The target is an AMP-dependent synthetase/ligase domain-containing protein from Antrihabitans stalactiti, and the binder is a nanobody of 119 residues, numbered straight along its chain.

Target sequence: MTTTTIQTQTAASFITTLTDASDIALPVELELWTNRLARLLMSLGAREGAPVAMVLTASVESLVSRSAITKTGATVVHGDSVAGQTIKVGVTTKSHRPALSNDIDWLLLDDLSTVRRYMTSSDAPVTAVERAQAA

Starting nanobody: EVQLLESGGGLVQPGGSLRLSCAASGRTAGIISMAWFRQAPGKERELVSEIMGIAYIEYADSVKGRFTISRDNSKNTLYLQMNSLKPEDTAVYYCNAKQLRYGEVYEYWGQGTLVTVSS

Backbone model:
């Protein structure tokens, strides 16, 4: 679907660059997007010690989302459940959404409404003050 | 300012394929979307496909399943893979970018590249 099309068909050079850089900074434009996404996640409750669900197939979307979640101080959870914890927010795509828990507030990366929400956030690096205030 | 340079246009038979490229240069930080538009003789310019943000992609109904948009952020290059081309796809194809600076959106256009689908 749209997620698979973006990752598998359209971004071979892009994917190679990002997958090789998993321990290293993303390309600048994507780094700026992760800063915006991190701020949206914090507004939804992502913070130090909080689990954030991630259900993504494309390696580019996974890398960017993991970076954004990490910037909030939150813990990445693969899937929509973890024993003994309540997950309140997650990141996924339209194709995965129907099979996922309705108890999680899902951001759909391939949905225009999600893009509009994080476009209004700053793309500056996330600060320790911002993370501390995300309660 | 952002400069956009298209390439890859040409003459192709119906059913054929072409790959368009658009290189972005200059002050590219803050680009929020890149897109392909096309304009056939005597018609208004229309959106073909757009990438916005991390993963949002839109296609015009007339090209869905045949065209694929992609972006190489490390090279600031936008691509359009056009398969199963039809005479109706004949047009000048333009690269477009939108940039967010200080809360304002700036729009940029390339000079265009001609695609002709003819037997």

Structures and binding outcomes alike were computed, the latter from a structure prediction model's own scoring of the interface, and nothing here was measured.

The first substitution was tyrosine 56 to arginine, in the second binding loop (CDR2) of the nanobody. In the starting design, which served as the first template, Tyr56 lay against the target's Asp110, Asp111 and Leu112. A positive charge beside two aspartates looks attractive on paper. Yet the design ranked lower than the template, which was kept. The model could not place Arg56 with confidence, so no new contacts can be read. Arginine lacks the aromatic ring that tyrosine offered to Leu112, and that loss may have outweighed any gain in charge pairing.

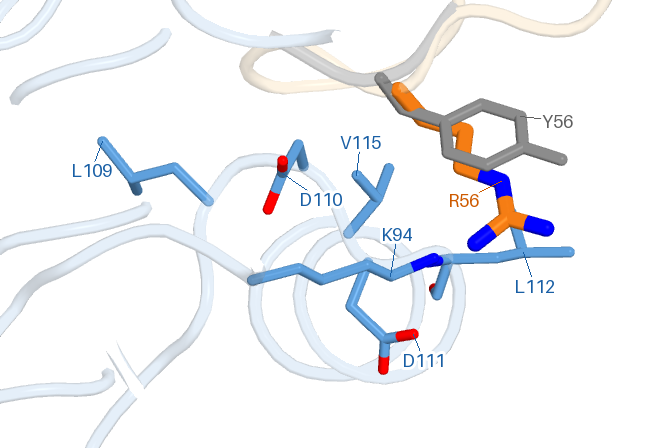
Tyrosine 56 to arginine, with the old side chain in gray, the new one in orange and the target's residues, among them Asp110, Asp111 and Leu112, in blue; the variant is laid onto the template's pose. Here and below, any dashes link polar atoms that lie close in one sampled model; the discussion ignores those that don't recur across predictions.

The second design changed two neighbors in the first binding loop (CDR1): glycine 30 to lysine and isoleucine 31 to phenylalanine. Both residues sat at the margin of the interface in the template, Gly30 just reaching the target's Leu32 and Ile31 just reaching its Trp33. With both substitutions in place, the design was less likely to bind, by the model, and the template stood. Neither new side chain settled into a reliable position. Both are much larger than what they replaced, which may have been hard to accommodate, but the pair was made together and the effect cannot be assigned to either one.

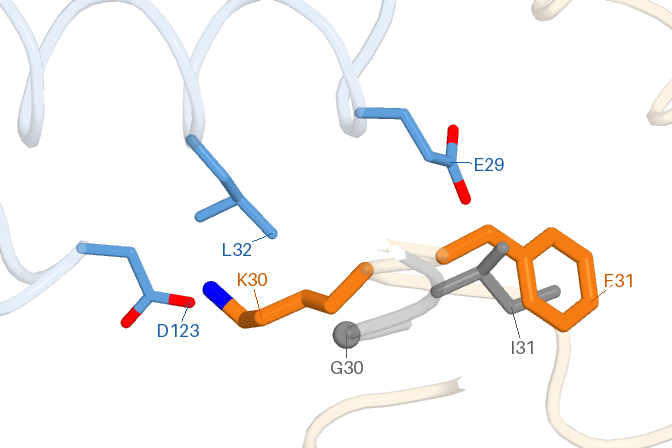
Glycine 30 to lysine and isoleucine 31 to phenylalanine, laid onto the template's pose, with the target's Glu29, Leu32 and Asp123.

Next came isoleucine 32 to valine, also in CDR1. In the template, Ile32 packed against the target's Trp33 and Met119, a greasy patch formed by an aromatic ring and a flexible thioether side chain. This design was predicted to bind better, and it became the new template. Val32 kept both contacts while the nanobody shifted somewhat on the target. Valine is as nonpolar as isoleucine but one carbon smaller, so the likely reading is that the slimmer side chain let the loop sit more comfortably on the same patch.

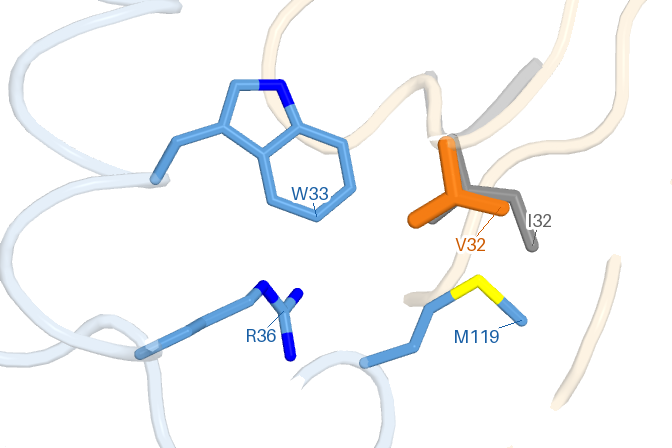
Isoleucine 32 to valine, with the target's Trp33, Arg36 and Met119.

Isoleucine 31 was then revisited, this time alone, with a substitution to threonine. In the template this CDR1 residue still made only a marginal contact with the target's Trp33. Predicted affinity fell, and the template with Val32 was carried forward unchanged. The model gave no trustworthy placement for Thr31. Threonine is smaller and more polar than isoleucine, so some loss of nonpolar character may be to blame, though so slight an original contact does not by itself account for the result.

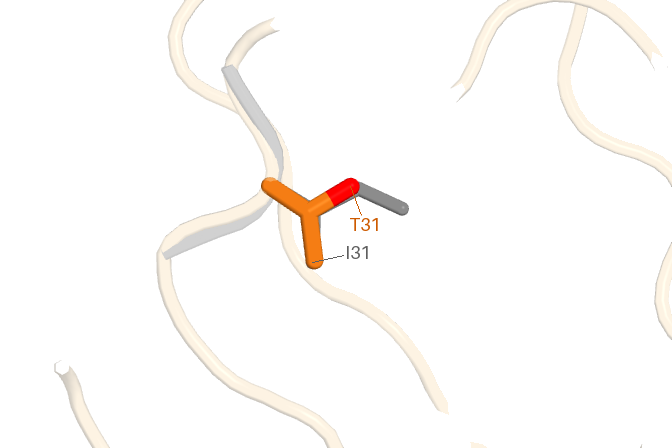
Isoleucine 31 to threonine, laid onto the template's pose, with no target residue close enough to be drawn.

The following design altered two CDR2 residues: glycine 53 to valine and alanine 55 to aspartate. Gly53 came only lightly within reach of the target's Trp33, Val115 and Tyr118. Ala55 was more firmly engaged, against the target's Glu61, Leu109 and Asp110. The substitutions were predicted to weaken binding severely, and the template was retained. Neither Val53 nor Asp55 could be positioned with any certainty. Aspartate would place a negative charge near the target's own Glu61 and Asp110, where repulsion is expected, while valine adds bulk where there had been no side chain. Either could have done the damage, and the design does not separate them.

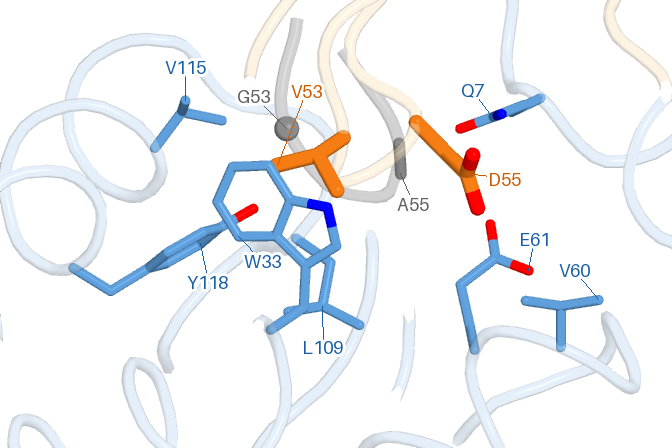
Glycine 53 to valine and alanine 55 to aspartate, laid onto the template's pose, with target residues including Trp33, Glu61, Leu109 and Tyr118.

Isoleucine 57 to leucine was a gentler exchange, at the far end of CDR2. Ile57 brushed the target's Thr3, Thr4 and Thr5, near the start of its chain. The design ranked level with the template, which was therefore not replaced. Leu57 held no lasting contact with the target, and the pose moved a little. The two side chains are isomers, equal in size and alike in greasiness, and the contact given up was faint to begin with, so an unchanged prediction is unsurprising.

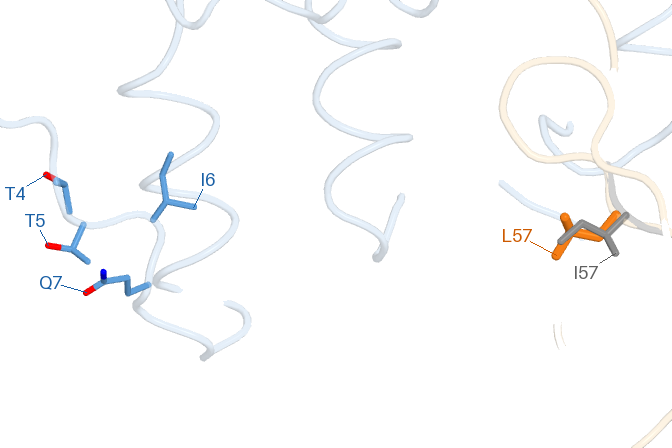
Isoleucine 57 to leucine, with the target's Thr4, Thr5, Ile6 and Gln7.

Tyrosine 56 came up again, now changed to phenylalanine, together with leucine 100 to alanine in the third binding loop (CDR3). In the template, Tyr56 rested on the target's Asp111 and Leu112, while Leu100 only grazed its Arg36 and Met119. The paired design was much less likely to bind, by the model, so the template remained in use. Neither replacement had a dependable position. Phenylalanine keeps the ring but drops the polar hydroxyl near the acidic residues, and alanine removes most of a nonpolar side chain. Both are plausible losses, and the pairing leaves their shares unknown.

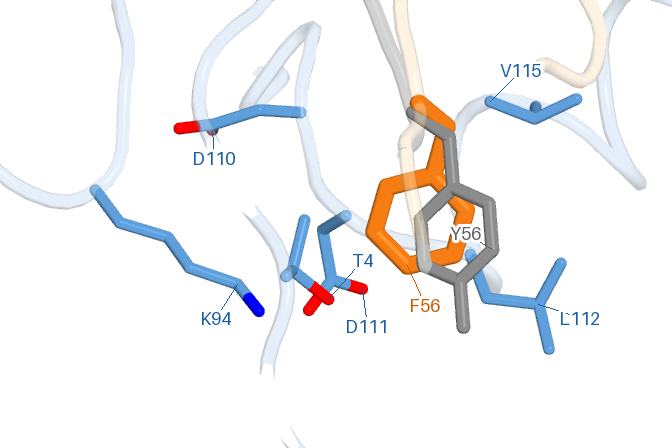
Tyrosine 56 to phenylalanine, laid onto the template's pose, with target residues including Asp110, Asp111 and Leu112.

The next substitution was isoleucine 54 to phenylalanine, in the middle of CDR2. Ile54 was already well buried in the template, packing against the target's Trp33, Val64 and Tyr118, with its backbone hydrogen bonded to Tyr118. The new design was predicted to strengthen binding and replaced the template. Phe54 kept all of those contacts, including the backbone hydrogen bond, and added the target's Leu37, Glu61 and Leu109. Nearby, Tyr56 also gained a contact with the target's Val115. A larger, aromatic side chain probably fills this mostly nonpolar pocket more completely than isoleucine could.

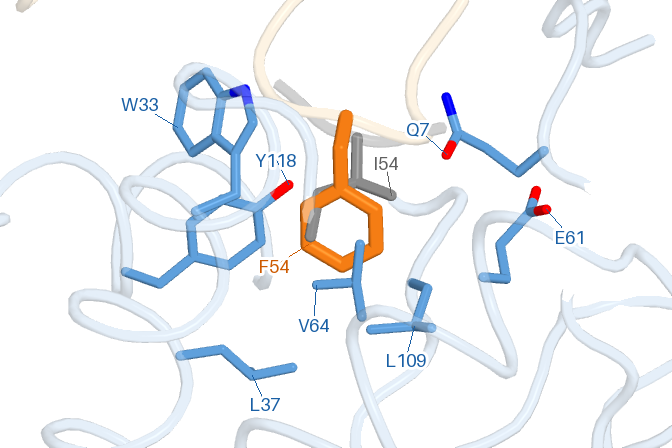
Isoleucine 54 to phenylalanine, with target residues including Trp33, Leu37, Val64, Leu109 and Tyr118.

With Val32 and Phe54 in the template, leucine 100 to threonine was tested by itself. Leu100, in CDR3, still made no more than glancing contact with the target's Arg36 and Met119. Predicted affinity was essentially unchanged, and the template stayed. Thr100 formed a hydrogen bond to the target's Arg36 as the pose shifted. The polar contact gained may simply have offset the nonpolar surface given up.

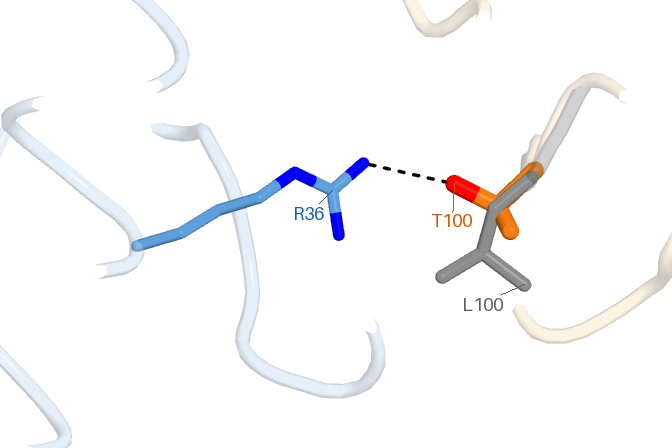
Leucine 100 to threonine, with the old binder laid onto the new pose and the target's Arg36 shown.

Another design combined glycine 30 to glutamate in CDR1 with tyrosine 59 to phenylalanine in CDR2. Gly30 lay near the target's Leu32 and Asp123 without pressing on either, and Tyr59 had no steady contact with the target. This combination was predicted to bind worse, and the template was not changed. Glu30 now lay against the target's Met119, Val32 reached Val115 and Leu100 packed on Met119. In exchange, the backbone hydrogen bond from Phe54 to the target's Tyr118 disappeared, as did the contact between Tyr56 and Val115. Those losses near the center of the interface may have cost more than the new contacts returned, though which substitution brought them about is unclear.

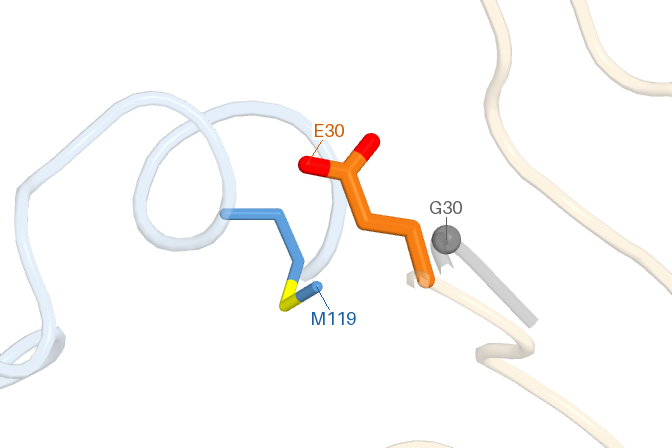
Glycine 30 to glutamate, with the old binder laid onto the new pose and the target's Met119 shown.

Two substitutions already seen singly were then joined: isoleucine 57 to leucine and leucine 100 to threonine. In the current template Ile57 had no steady contact with the target, and Leu100 touched Arg36 and Met119 only weakly. The design ranked about equal to the template, which was kept. Leu57 remained free of the target, and Thr100 again hydrogen bonded to its Arg36. Each substitution had been neutral alone, and together they appeared neutral as well.

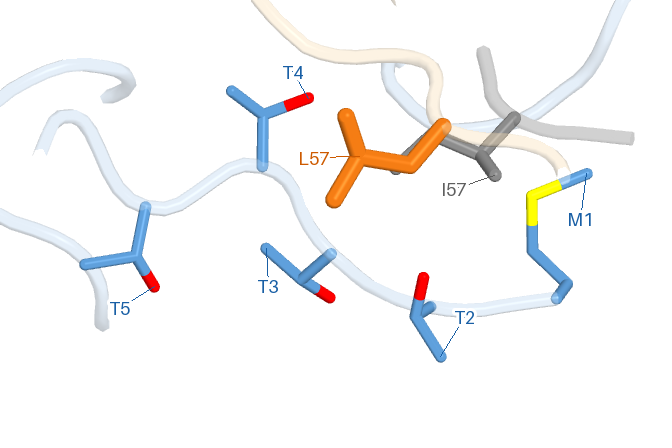
Isoleucine 57 to leucine, with the target's residues from Met1 to Thr5.

Leucine 100 to threonine was next paired with serine 33 to glycine in CDR1. Ser33 made no steady contact with the target, and Leu100 was still the lightly touching residue described above. This design was more likely to bind, by the model, and both substitutions entered the template. Gly33 also stayed clear of the target. Thr100, however, now packed on Met119 and Thr120, and its side chain hydrogen bonded to the backbone of Met119, while Tyr56 lost its contact with Val115. Threonine, with both a hydroxyl and a methyl group, can serve both kinds of contact. Since it had been neutral without Gly33, the improvement may depend on the glycine or on the combination; Gly33 was not tested alone.

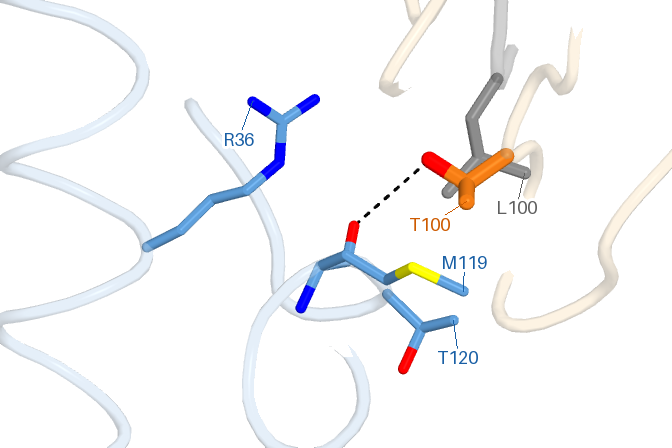
Leucine 100 to threonine, with the target's Arg36, Met119 and Thr120.

The following pair was isoleucine 57 to leucine, once more, and tyrosine 102 to aspartate in CDR3. Neither Ile57 nor Tyr102 had a steady contact with the target in the template. Predicted affinity rose, and both substitutions were carried forward. Even so, neither Leu57 nor Asp102 touched the target in a lasting way, though the pose shifted. The contacts therefore do not explain the gain. Leucine 57 had made no difference in earlier templates, which points toward Asp102, but that substitution was never isolated.

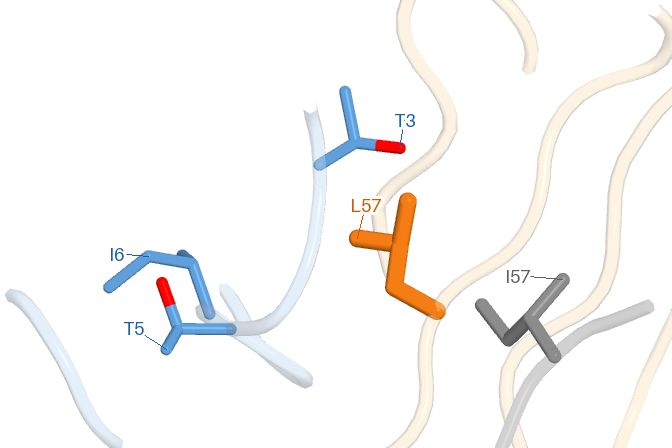
Isoleucine 57 to leucine, with the target's Thr3, Thr5 and Ile6.

Two CDR2 positions were changed in the next design: glycine 53 to aspartate and the newly introduced leucine 57 to serine. Gly53 still passed close to the target's Trp33, Val115 and Tyr118 with only faint contact, and Leu57 touched nothing steadily. The design ranked far lower, leaving the template as it was. Neither Asp53 nor Ser57 had a reliable placement. A charged side chain facing such largely nonpolar neighbors is a likely source of trouble at position 53, but serine 57 was present too, and its share is unknown.

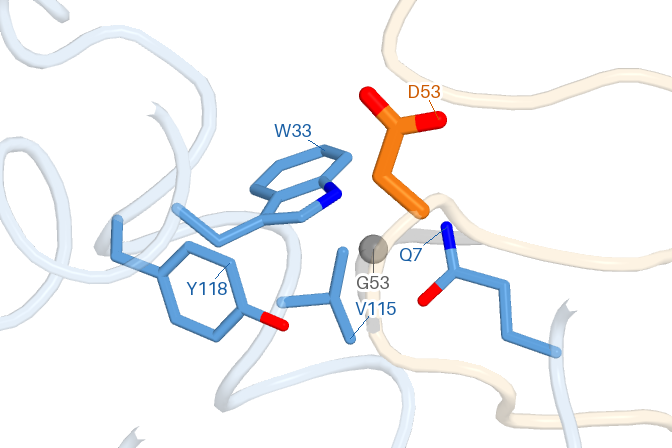
Glycine 53 to aspartate, laid onto the template's pose, with the target's Gln7, Trp33, Val115 and Tyr118.

Attention then moved along CDR3, with glycine 103 to serine and valine 105 to isoleucine. Gly103 lightly met the target's Thr120, and Val105 lightly met Met119 and Thr120. The model saw no real difference in binding, and the template was kept. Ser103 made the same faint contact as glycine, whereas Ile105 packed more firmly on Met119 and Thr120. The extra carbon of isoleucine plausibly accounts for the fuller contact, yet that contact brought no predicted benefit.

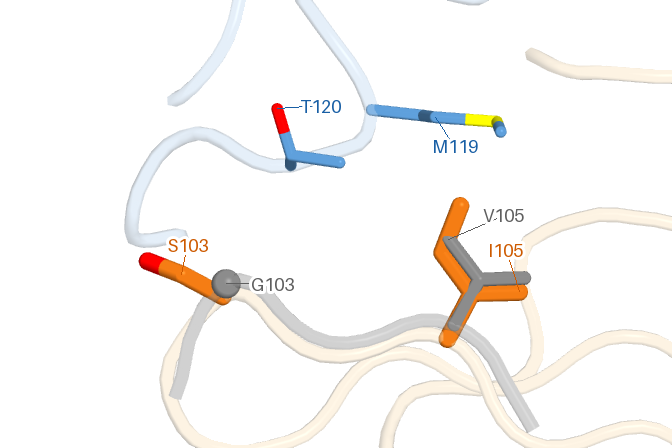
Glycine 103 to serine and valine 105 to isoleucine, with the target's Met119 and Thr120.

Glycine 103 was also changed alone, to phenylalanine, a far larger residue. As before, the glycine barely met the target's Thr120. Predicted binding held steady, so the template was again left alone. Phe103 touched Thr120 no more than glycine had, despite a small shift in pose. Its ring evidently found no substantial partner on the target, which fits the neutral result.

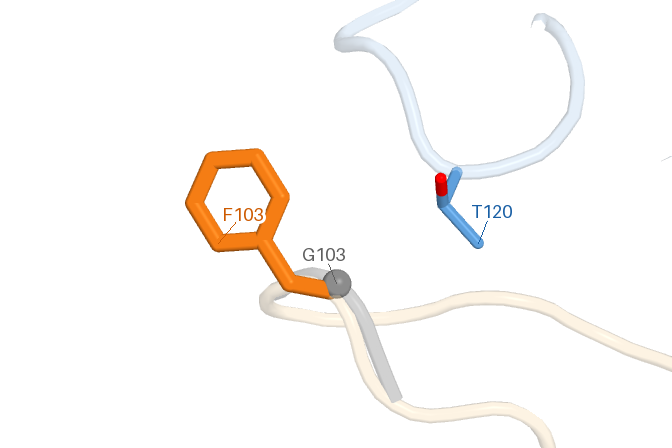
Glycine 103 to phenylalanine, with the target's Thr120.

The next substitution returned to the center of CDR2: phenylalanine 54 to leucine. In the template, Phe54 packed against the target's Trp33, Leu37, Val64, Leu109 and Tyr118, and its backbone hydrogen bonded to Tyr118. The design was predicted to bind much worse, and the template survived. Leu54 kept the backbone hydrogen bond and its packing on Trp33 and Val64, but lost the packing on Leu37, Leu109 and Tyr118. Leucine is nonpolar too, so greasiness alone does not seem to be enough; the size and aromatic ring of phenylalanine appear to matter.

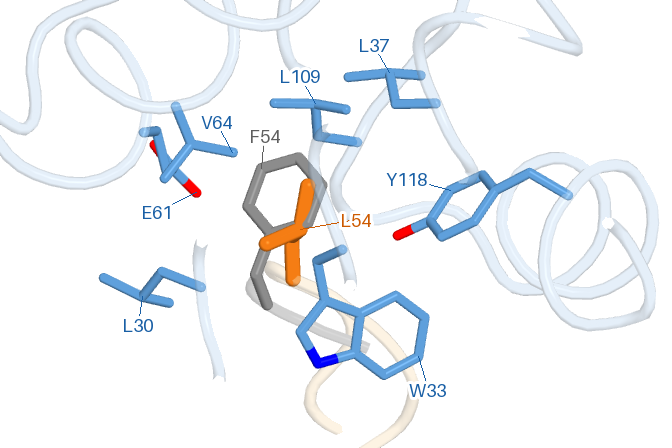
Phenylalanine 54 to leucine, with target residues including Trp33, Leu37, Val64, Leu109 and Tyr118.

The best design overall was thus the template that gained Leu57 and Asp102. It differs from the start by Val32, Gly33, Phe54, Leu57, Thr100 and Asp102, and it ranked far above the starting nanobody, with a confidently predicted interface.

Best design: EVQLLESGGGLVQPGGSLRLSCAASGRTAGIVGMAWFRQAPGKERELVSEIMGFAYLEYADSVKGRFTISRDNSKNTLYLQMNSLKPEDTAVYYCNAKQTRDGEVYEYWGQGTLVTVSS

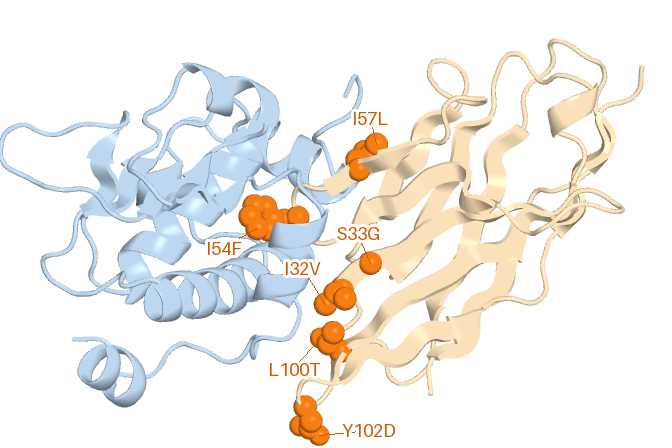
The whole complex of the best design, with the target in pale blue, the nanobody in pale orange and the side chains that differ from the start as orange spheres.

What the predictions favor on this target is a nonpolar core with a polar edge. Position 54 carries the center and needs a large aromatic side chain: phenylalanine outranked isoleucine, and going back to a smaller aliphatic residue, leucine, was heavily penalized. Beside it, position 32 suits a compact branched nonpolar residue against the target's Trp33 and Met119, with valine preferred to isoleucine. Met52, never varied, packs on the target's Leu112, Val115 and Met119 and is reasonably left in place.

Around that core, tyrosine is the safest choice at position 56, facing Asp111 and Leu112. Arginine alone ranked lower, and phenylalanine did far worse, though alongside alanine 100. At position 100, threonine can bond to the target's Arg36 and to the backbone of Met119, but it helped only in company with Gly33. Small residues look best at positions 53 and 55, close to the target's surface. Valine or aspartate at 53 and aspartate at 55 appeared only in designs that fell sharply, always with a second change, so the warning is strong but not specific.

At the rim, isoleucine 31 is best kept, since threonine alone was unfavorable, and lysine or glutamate at position 30 appeared only in paired designs that ranked lower. Positions 57, 103 and 105 tolerated conservative changes, and 103 even a bulky one, without predicted gain, so they offer little leverage. Asp102 may help, but no contact shows how. Above all, the predictions advise against adding negative charge near the target's Glu61 and Asp110, and against trimming the aromatic side chain that fills the central pocket.